# Fitting a minibinder to a Pseudomonas antitoxin domain

A glycine, the one residue without a side chain, sits in a helix at the binding site of this target, an antitoxin Xre/MbcA/ParS-like toxin-binding domain-containing protein from Pseudomonas. Facing it is a 76-residue minibinder. Every structure here is a computer model, and every gain, loss or tie is calculated rather than measured.

Target sequence: MEALFNASTSTLERRQRQQQPLSLVASERLDRIAMIASHALRVLETPERAGKWLITRNTALGGHTPLHLCDTAIGSAQVHQALEACVRT

Starting binder: MSDEELADKFLFVMELLEKMIGSFTKEDFAWIVDAFAYAYPRLRRIYADPETSPELKKKIRKGLKIYEKFKELAQQ

The two are predicted to dock like this:
Amino acid sequence: MEALFNASTSTLERRQRQQQPLSLVASERLDRIAMIASHALRVLETPERAGKWLITRNTALGGHTPLHLCDTAIGSAQVHQALEACVRT
Amino acid sequence: MSDEELADKFLFVMELLEKMIGSFTKEDFAWIVDAFAYAYPRLRRIYADPETSPELKKKIRKGLKIYEKFKELAQQ
């Protein structure tokens, strides 16, 4: 069984060791959290409402906490959609 | 991303989350601290570098002060 992945893995290891700022994945997380927090504040109007919403498990989000879903791009998109649903109602 | 972009985004997020501080629990503060823990060593290094501009150092100090507040609240 030939593993073409080995070349890709070696390239990623070299990049990580030599030049990759630790922050590529981290900067994406920063961006997602910043955008979600801003969006929640706009929709829910006060920091108190936005903060409470962000930390409360939400059935529409599969029982997950909106803030914690910001760990992934897919989770963040689901949170944005849930906030937009609040505006339309 | 550049050192200035990192510092700008970090401060923006820290200040935004600080506005919501009254809604967070100890566990939420712990999650926030962990989510940004990767940026802390780089921000500390930039702050300590004598070549870093005073303006950039000020931004980093503001953001780290808020981050340290979250760390204290996570440990209460």
């Amino acid at each position: 069984m030939e593993a073409l992945f080995n070349a890709s893995t070696s390239t990623l290891e070299r990049r990580q060791r030599q030049q990759q700022p630790l922050s590529l994945v981290a900067s994406e997380r920063l961006d997602r959290i910043a955008m979600i927090a801003s969006h929640a504040l706009r929709v829910l109007e006060t920091p108190e409402r936005a903060g409470k919403w962000l930390i409360t498990r939400n059935t529409a989000l599969g029982g997950h906490t909106p803030l914690h879903l910001c760990d992934t791009a897919i989770g963040s998109a689901q949170v944005h959609q849930a906030l937009e649903a609040c505006v339309r109602t | 991303m550049s050192d200035e972009e990192l510092a700008d985004k970090f401060l923006f997020v820290m200040e935004l989350l600080e506005k919501m501080i009254g809604s967070f629990t100890k566990e939420d503060f712990a999650w926030i601290v962990d989510a940004f823990a990767y940026a802390y060593p780089r921000l500390r290094r930039i702050y300590a570098d004598p070549e870093t501009s005073p303006e950039l150092k000020k931004k980093i100090r503001k953001g780290l002060k808020i981050y340290e507040k979250f760390k204290e609240l996570a440990q209460q």

Each round edits the binder, starting from the best design so far, and is judged against that design.

## Round 1

Q: M20, in the binder's first helix, rests against target P47, A50, G51 and L54. What does M20Q do?

A: It is predicted to stabilize the complex and is kept. Q20 hydrogen-bonds to the backbone of target E48 and lies against G51, K52 and I55, while binder F12 moves from target A34 to L41. The glycine probably leaves room for the amide to reach the backbone.

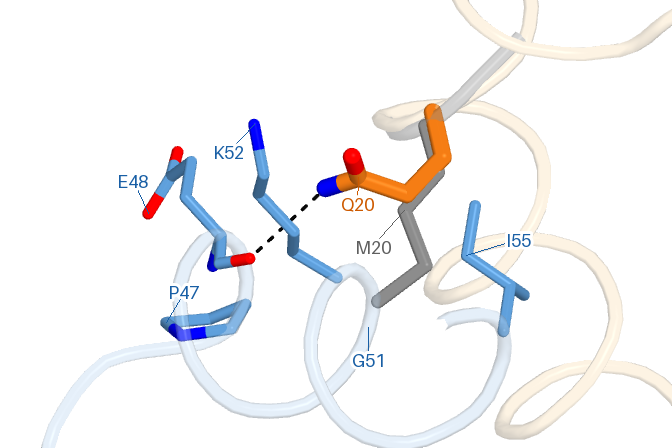
M20Q near target P47, E48, G51, K52 and I55, with the old side chain gray, the new one orange and target residues blue. Here and below, any dashes link polar atoms that lie close in one sampled model; the text follows the consensus of the predictions, so the two can differ.

## Round 2

Q: Binder K19 touches target P47 and forms a salt bridge with E48. In the binder's second helix, the backbone of A35 hydrogen-bonds to target R29. How does K19L/A35R fare?

A: The pair outperforms in silico, and both edits carry forward. The binder shifts, with L19 still covering target P47 and E48. R35 meets target R29 and forms a salt bridge with D71, which may outweigh repulsion between the arginines. Neither edit can be credited alone.

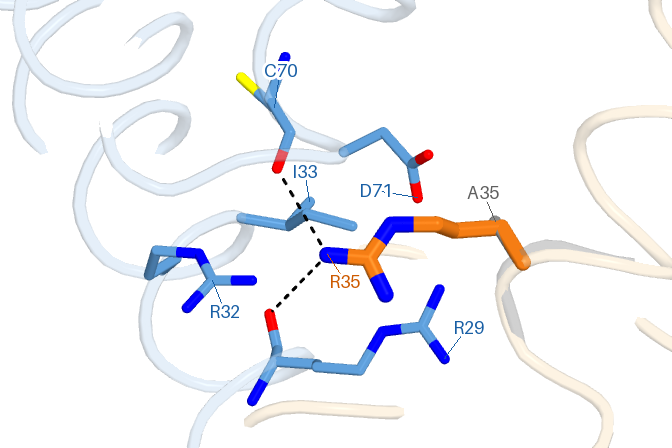
A35R near target R29, I33 and D71.

## Round 3

Q: Binder R35 lies against target R29 and pairs with D71. What follows from R35H?

A: Predicted binding is about the same, so R35 stays. H35 touches target I33 and hydrogen-bonds to D71, suggesting that a hydrogen bond can stand in for the salt bridge.

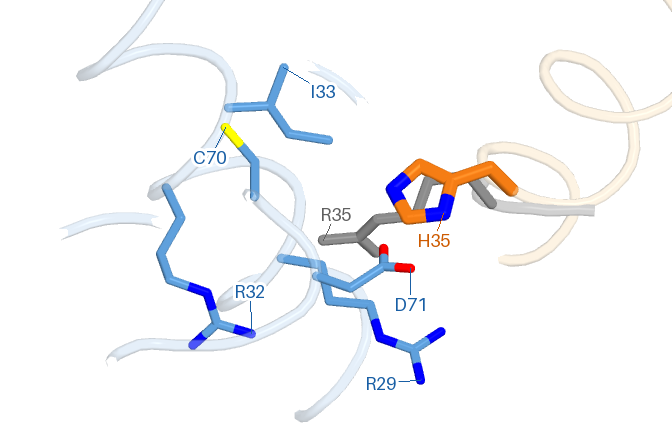
R35H near target R29, I33 and D71.

## Round 4

Q: Binder L6, in the first helix, touches target L30, while the binder's loop residue P50 has no lasting contact. What does L6F/P50A do?

A: It ties in silico and is set aside. F6 reaches target A26 and S27 as well as L30, binder R42 gains a hydrogen bond to target S27, and binder A50 stays unengaged. Extra contact at this end appears to add little.

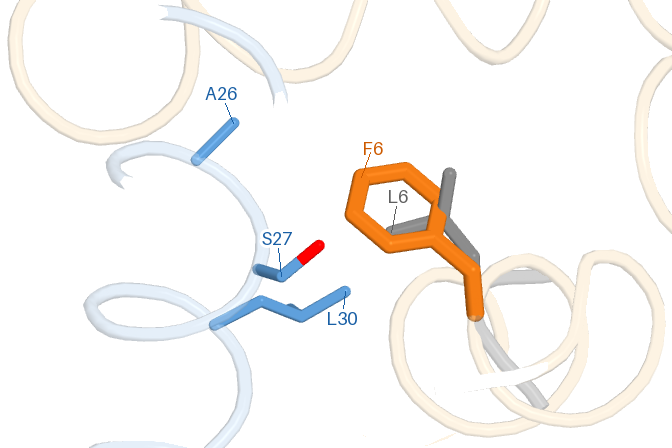
L6F near target A26, S27 and L30.

## Round 5

Q: Binder L16, in the first helix, sits against target A37, P47 and G51. Binder E51, in a loop, grazes target R14. How does L16A/E51K compare?

A: It is a far poorer predicted binder and is dropped. Neither new residue holds a contact, and the binder repositions. Losing leucine's nonpolar bulk is a likely cause, though the charge reversal may contribute.

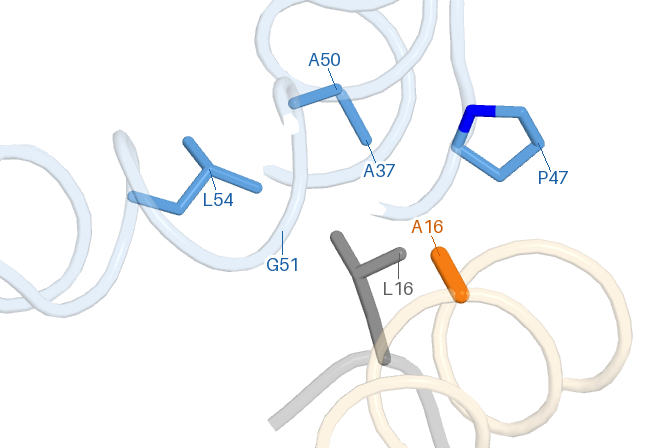
L16A near target A37, P47 and G51.

## Round 6

Q: P41, in the binder's second helix, has no persistent contact with the target. What comes of P41E?

A: It outperforms by a wide margin in silico and is kept. E41 makes no lasting contact either, but the binder shifts and its Y38 meets target S23. The contacts hardly explain so large a gain. Proline lacks the backbone NH that helices use for hydrogen bonding, so replacing it may improve the helix.

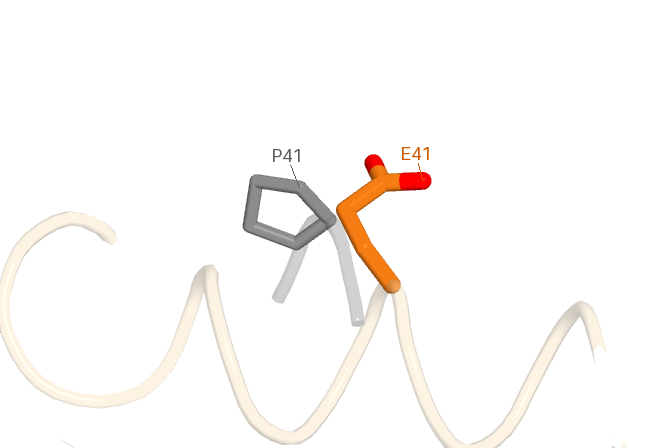
P41E, with no target residue close enough to draw.

## Round 7

Q: Binder L16 contacts target A37, P47 and G51, and the binder's loop residue F24 leans on target I55. What is the effect of L16I/F24M?

A: The result is a better predicted binder, and both edits stay. I16 only brushes target A37, P47, G51 and L54, while M24 retains I55. Binder L17 now reaches target L67, and binder R35 sits less snugly against target D71. A subtle repacking may be responsible, but the edits' shares are unknown.

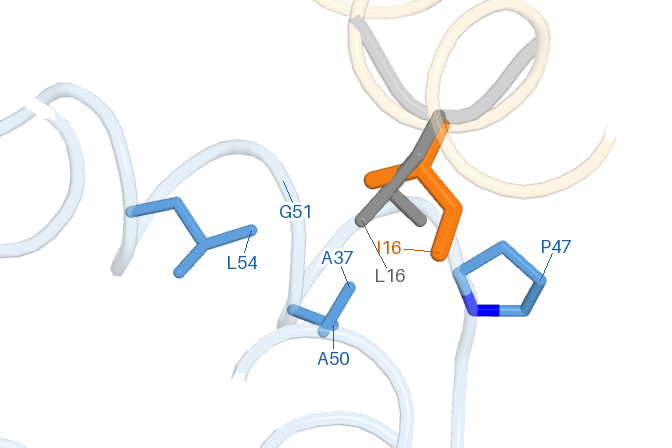
L16I near target A37, P47, G51 and L54.

## Round 8

Q: Binder L17, in the first helix, touches target L67. Binder W31, in the second, covers target L67 and H68. How does L17M/W31H fare?

A: It underperforms in silico and is discarded. M17 turns to target L54 and I55, and H31 only skims L67 and H68. The smaller ring probably covers that patch less well, although either edit could be at fault.

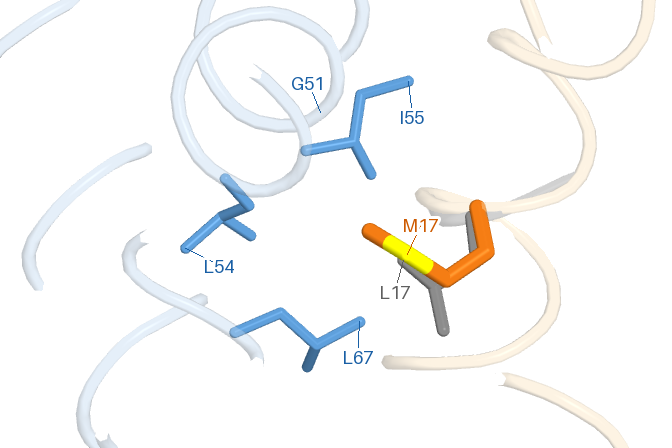
L17M near target L54, I55 and L67.

## Round 9

Q: Binder L6 now only grazes target L30. What does L6I do?

A: Predicted stability is essentially unchanged, and L6 stays. I6 touches target L30 just as lightly, while the backbone of binder R35 gains a hydrogen bond to target R29. Position 6 seems too peripheral for its shape to matter much.

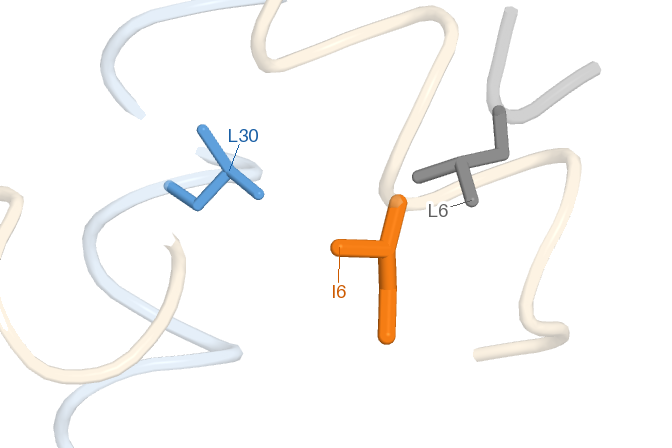
L6I near target L30.

## Round 10

Q: In the binder's first helix, F10 brushes target L30, and L19 rests on target P47 and E48. What follows from F10V/L19Y?

A: The pair comes out level in silico and is not adopted. Binder V10 and M1 settle against target L30, and Y19 keeps leucine's partners. Both positions seem tolerant, unless opposing effects cancel.

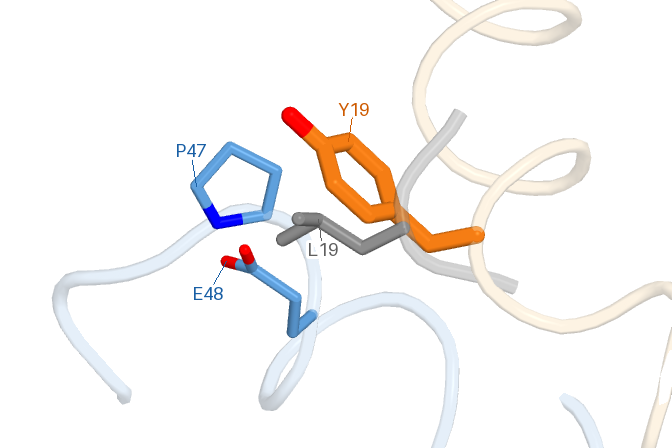
L19Y near target P47 and E48.

## Round 11

Q: Binder L17 lies against target L67. What happens with L17F?

A: The edit is predicted to destabilize the complex, so L17 remains. F17 touches target L54 and I55 as well as L67, and other contacts appear, including a hydrogen bond from binder D28 to target H68. These gains do not explain the loss; perhaps the ring fits the space less comfortably than leucine.

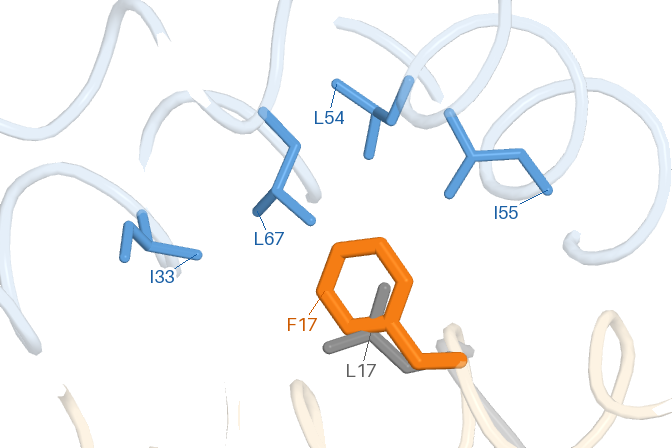
L17F near target L54, I55 and L67.

## Round 12

Q: Binder W31 spans target L67 and H68. How does W31I compare?

A: It gives a poorer predicted binder and is dropped. I31 keeps target L67 but loses H68. Binder I32 replaces L17 against target L67, and binder R35 leans from target R29 toward D71. Tryptophan's broad ring seems to offer coverage that a smaller nonpolar group cannot.

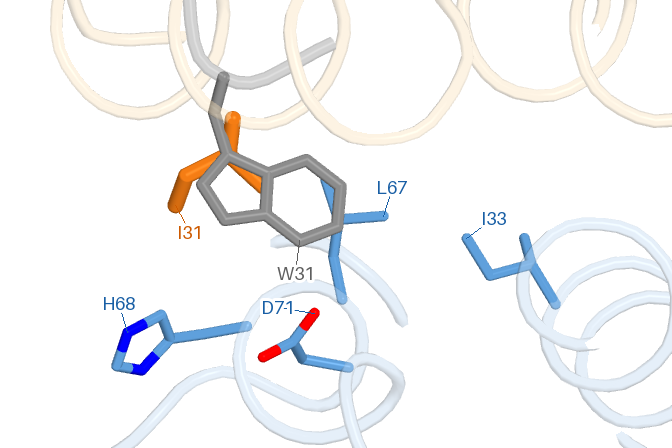
W31I near target L67 and H68.

## Round 13

Q: Binder L19 touches target P47 and E48, while binder Q20 hydrogen-bonds to the E48 backbone and meets target G51, K52 and I55. What does L19Y/Q20L do?

A: It underperforms badly in silico and is discarded. Both new residues keep the old packing partners, but L20 cannot make the hydrogen bond, and binder L17 loses target L67. Since Y19 was tolerated in round 10, the missing bond is the likelier cause.

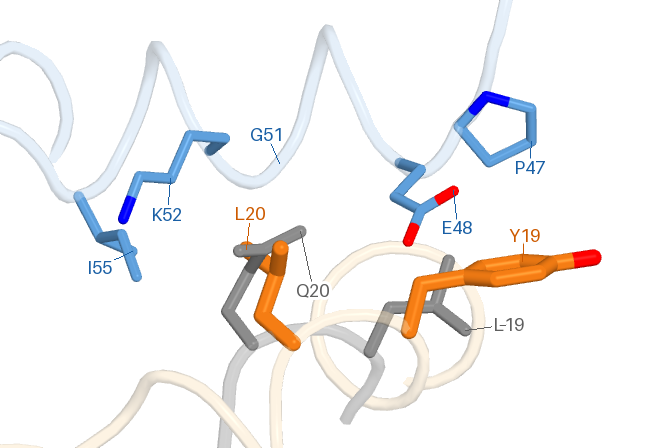
L19Y/Q20L near target P47, E48, G51, K52 and I55.

## Round 14

Q: Binder L19 covers target P47 and E48, and binder R35 lies along target R29 while pairing with D71. What comes of L19V/R35Y?

A: The complex is predicted to be destabilized, and neither edit is kept. V19 merely grazes target E48. Y35 hydrogen-bonds to the backbones of target R29 and C70 and touches I33 and D71, while binder Y38 loses target S23. Thinner coverage at position 19 or the lost polar pairing with D71 could outweigh the new bonds.

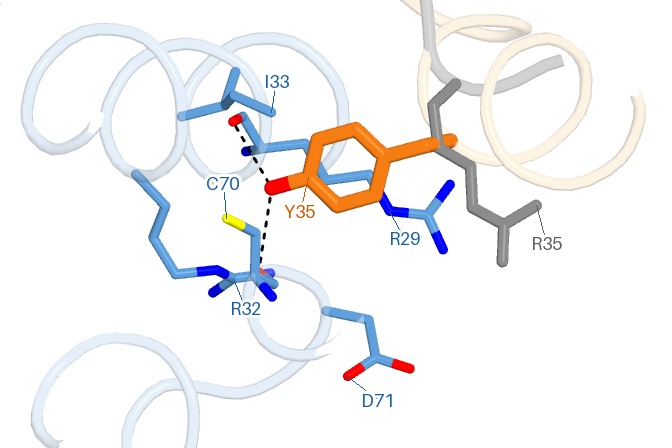
R35Y near target R29, I33, C70 and D71.

## Round 15

Q: Binder W31 rests on target L67 and H68, and binder R35 pairs with target D71 close to the positive R29. How does W31Q/R35D fare?

A: This poorer predicted binder is set aside. Q31 keeps only target H68, and D35 forms a salt bridge with target R29 instead of D71. Losing tryptophan could account for the decline, as in round 12, so the effect of the charge reversal remains uncertain.

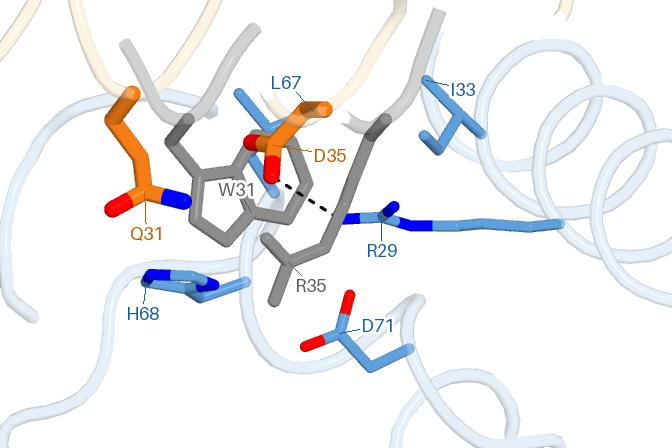
W31Q/R35D near target R29, L67, H68 and D71.

## Round 16

Q: V13, in the binder's first helix, sits against target I33 and A34. What is the effect of V13W?

A: It is predicted to destabilize the complex severely, and V13 stays. W13 hydrogen-bonds to the backbone of target I33 and reaches A37, L54 and L67, while binder K9 loses target L30. The large ring probably crowds a closely fitting part of the interface.

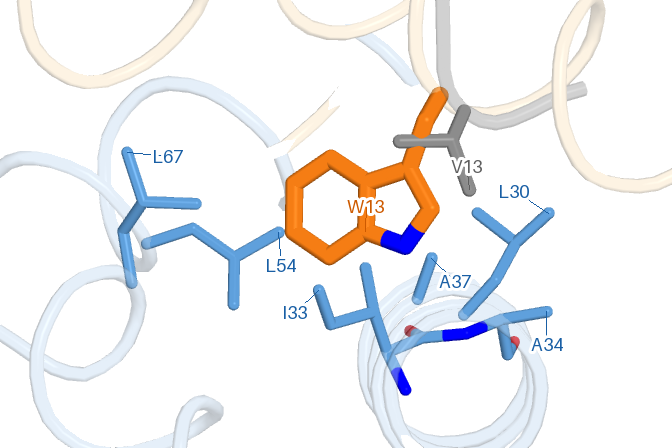
V13W near target I33, A34, A37, L54 and L67.

## Round 17

Q: Binder S23, at the end of the first helix, lightly touches target K52 and I55. What does S23Y do?

A: Little changes in silico, so serine is retained. Y23 lies against target K52, probably too near the exposed rim to add much.

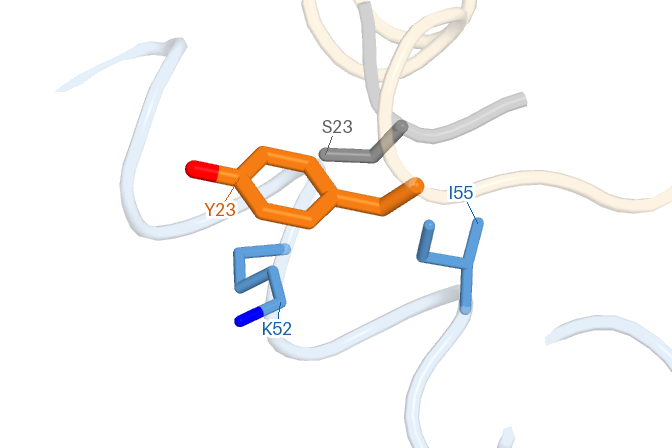
Binder edit S23Y near target K52 and I55.

## Round 18

Q: Binder Q20 hydrogen-bonds to the backbone of target E48 and contacts G51, K52 and I55. How does Q20N compare?

A: It is a comparable predicted binder, and Q20 stays. N20 preserves that bond and those neighbours, though binder L17 loses target L67. Alongside the methionine and leucine variants, this suggests that the amide matters more than its exact reach.

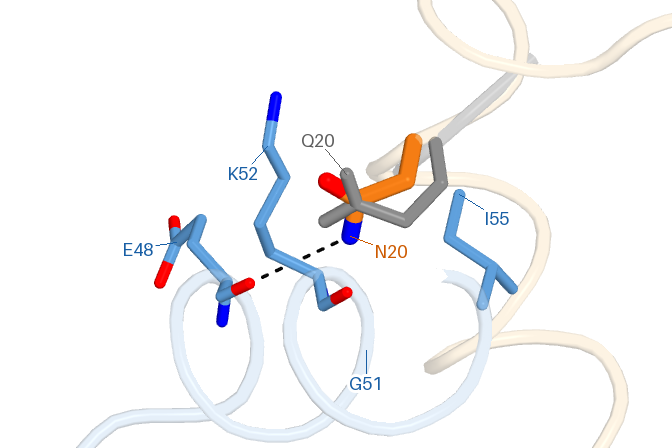
Q20N near target E48, G51, K52 and I55.

## What the target wants

The best design overall carries L16I/K19L/M20Q/F24M/A35R/P41E. It is a far better predicted binder than the start, and its interface is modelled with confidence.

Final binder: MSDEELADKFLFVMEILELQIGSMTKEDFAWIVDRFAYAYERLRRIYADPETSPELKKKIRKGLKIYEKFKELAQQ

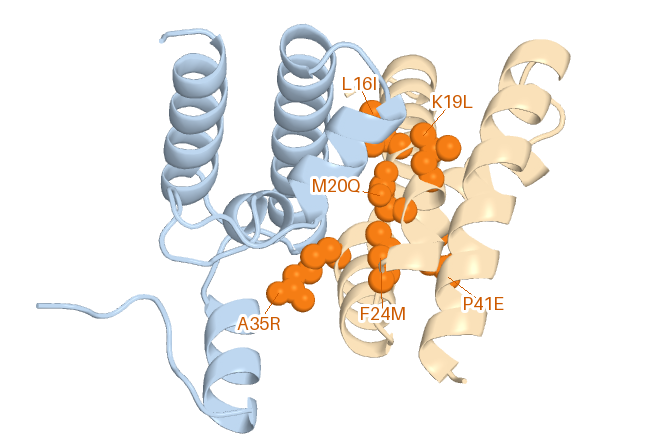
The final complex, with the target pale blue, the binder pale orange and side chains that differ from the start as orange spheres.

In the binder's first helix, the predictions favor an amide at position 20 to bond with the backbone of target E48. Nearby they favor nonpolar side chains of moderate size: valine at 13 against target I33 and A34, isoleucine or leucine at 16, and leucine at 17 against target L67. L19 and the loop residue M24 belong to the preferred binder, though neither edit is tested alone.

In the second helix, they favor tryptophan at 31 across target L67 and H68, arginine or histidine at 35 as a polar partner for target D71, and glutamate over proline at 41. Binder K9 also pairs with target D31, and binder F12, F36 and Y38 supply aromatic packing, but no round varies them.

The predictions disfavor a bulky ring at 13 or 17, a smaller residue at 31 and, judging partly from paired edits, alanine at 16 or a nonpolar residue at 20. Added contact at binder positions 6, 10 and 23 brings little predicted benefit.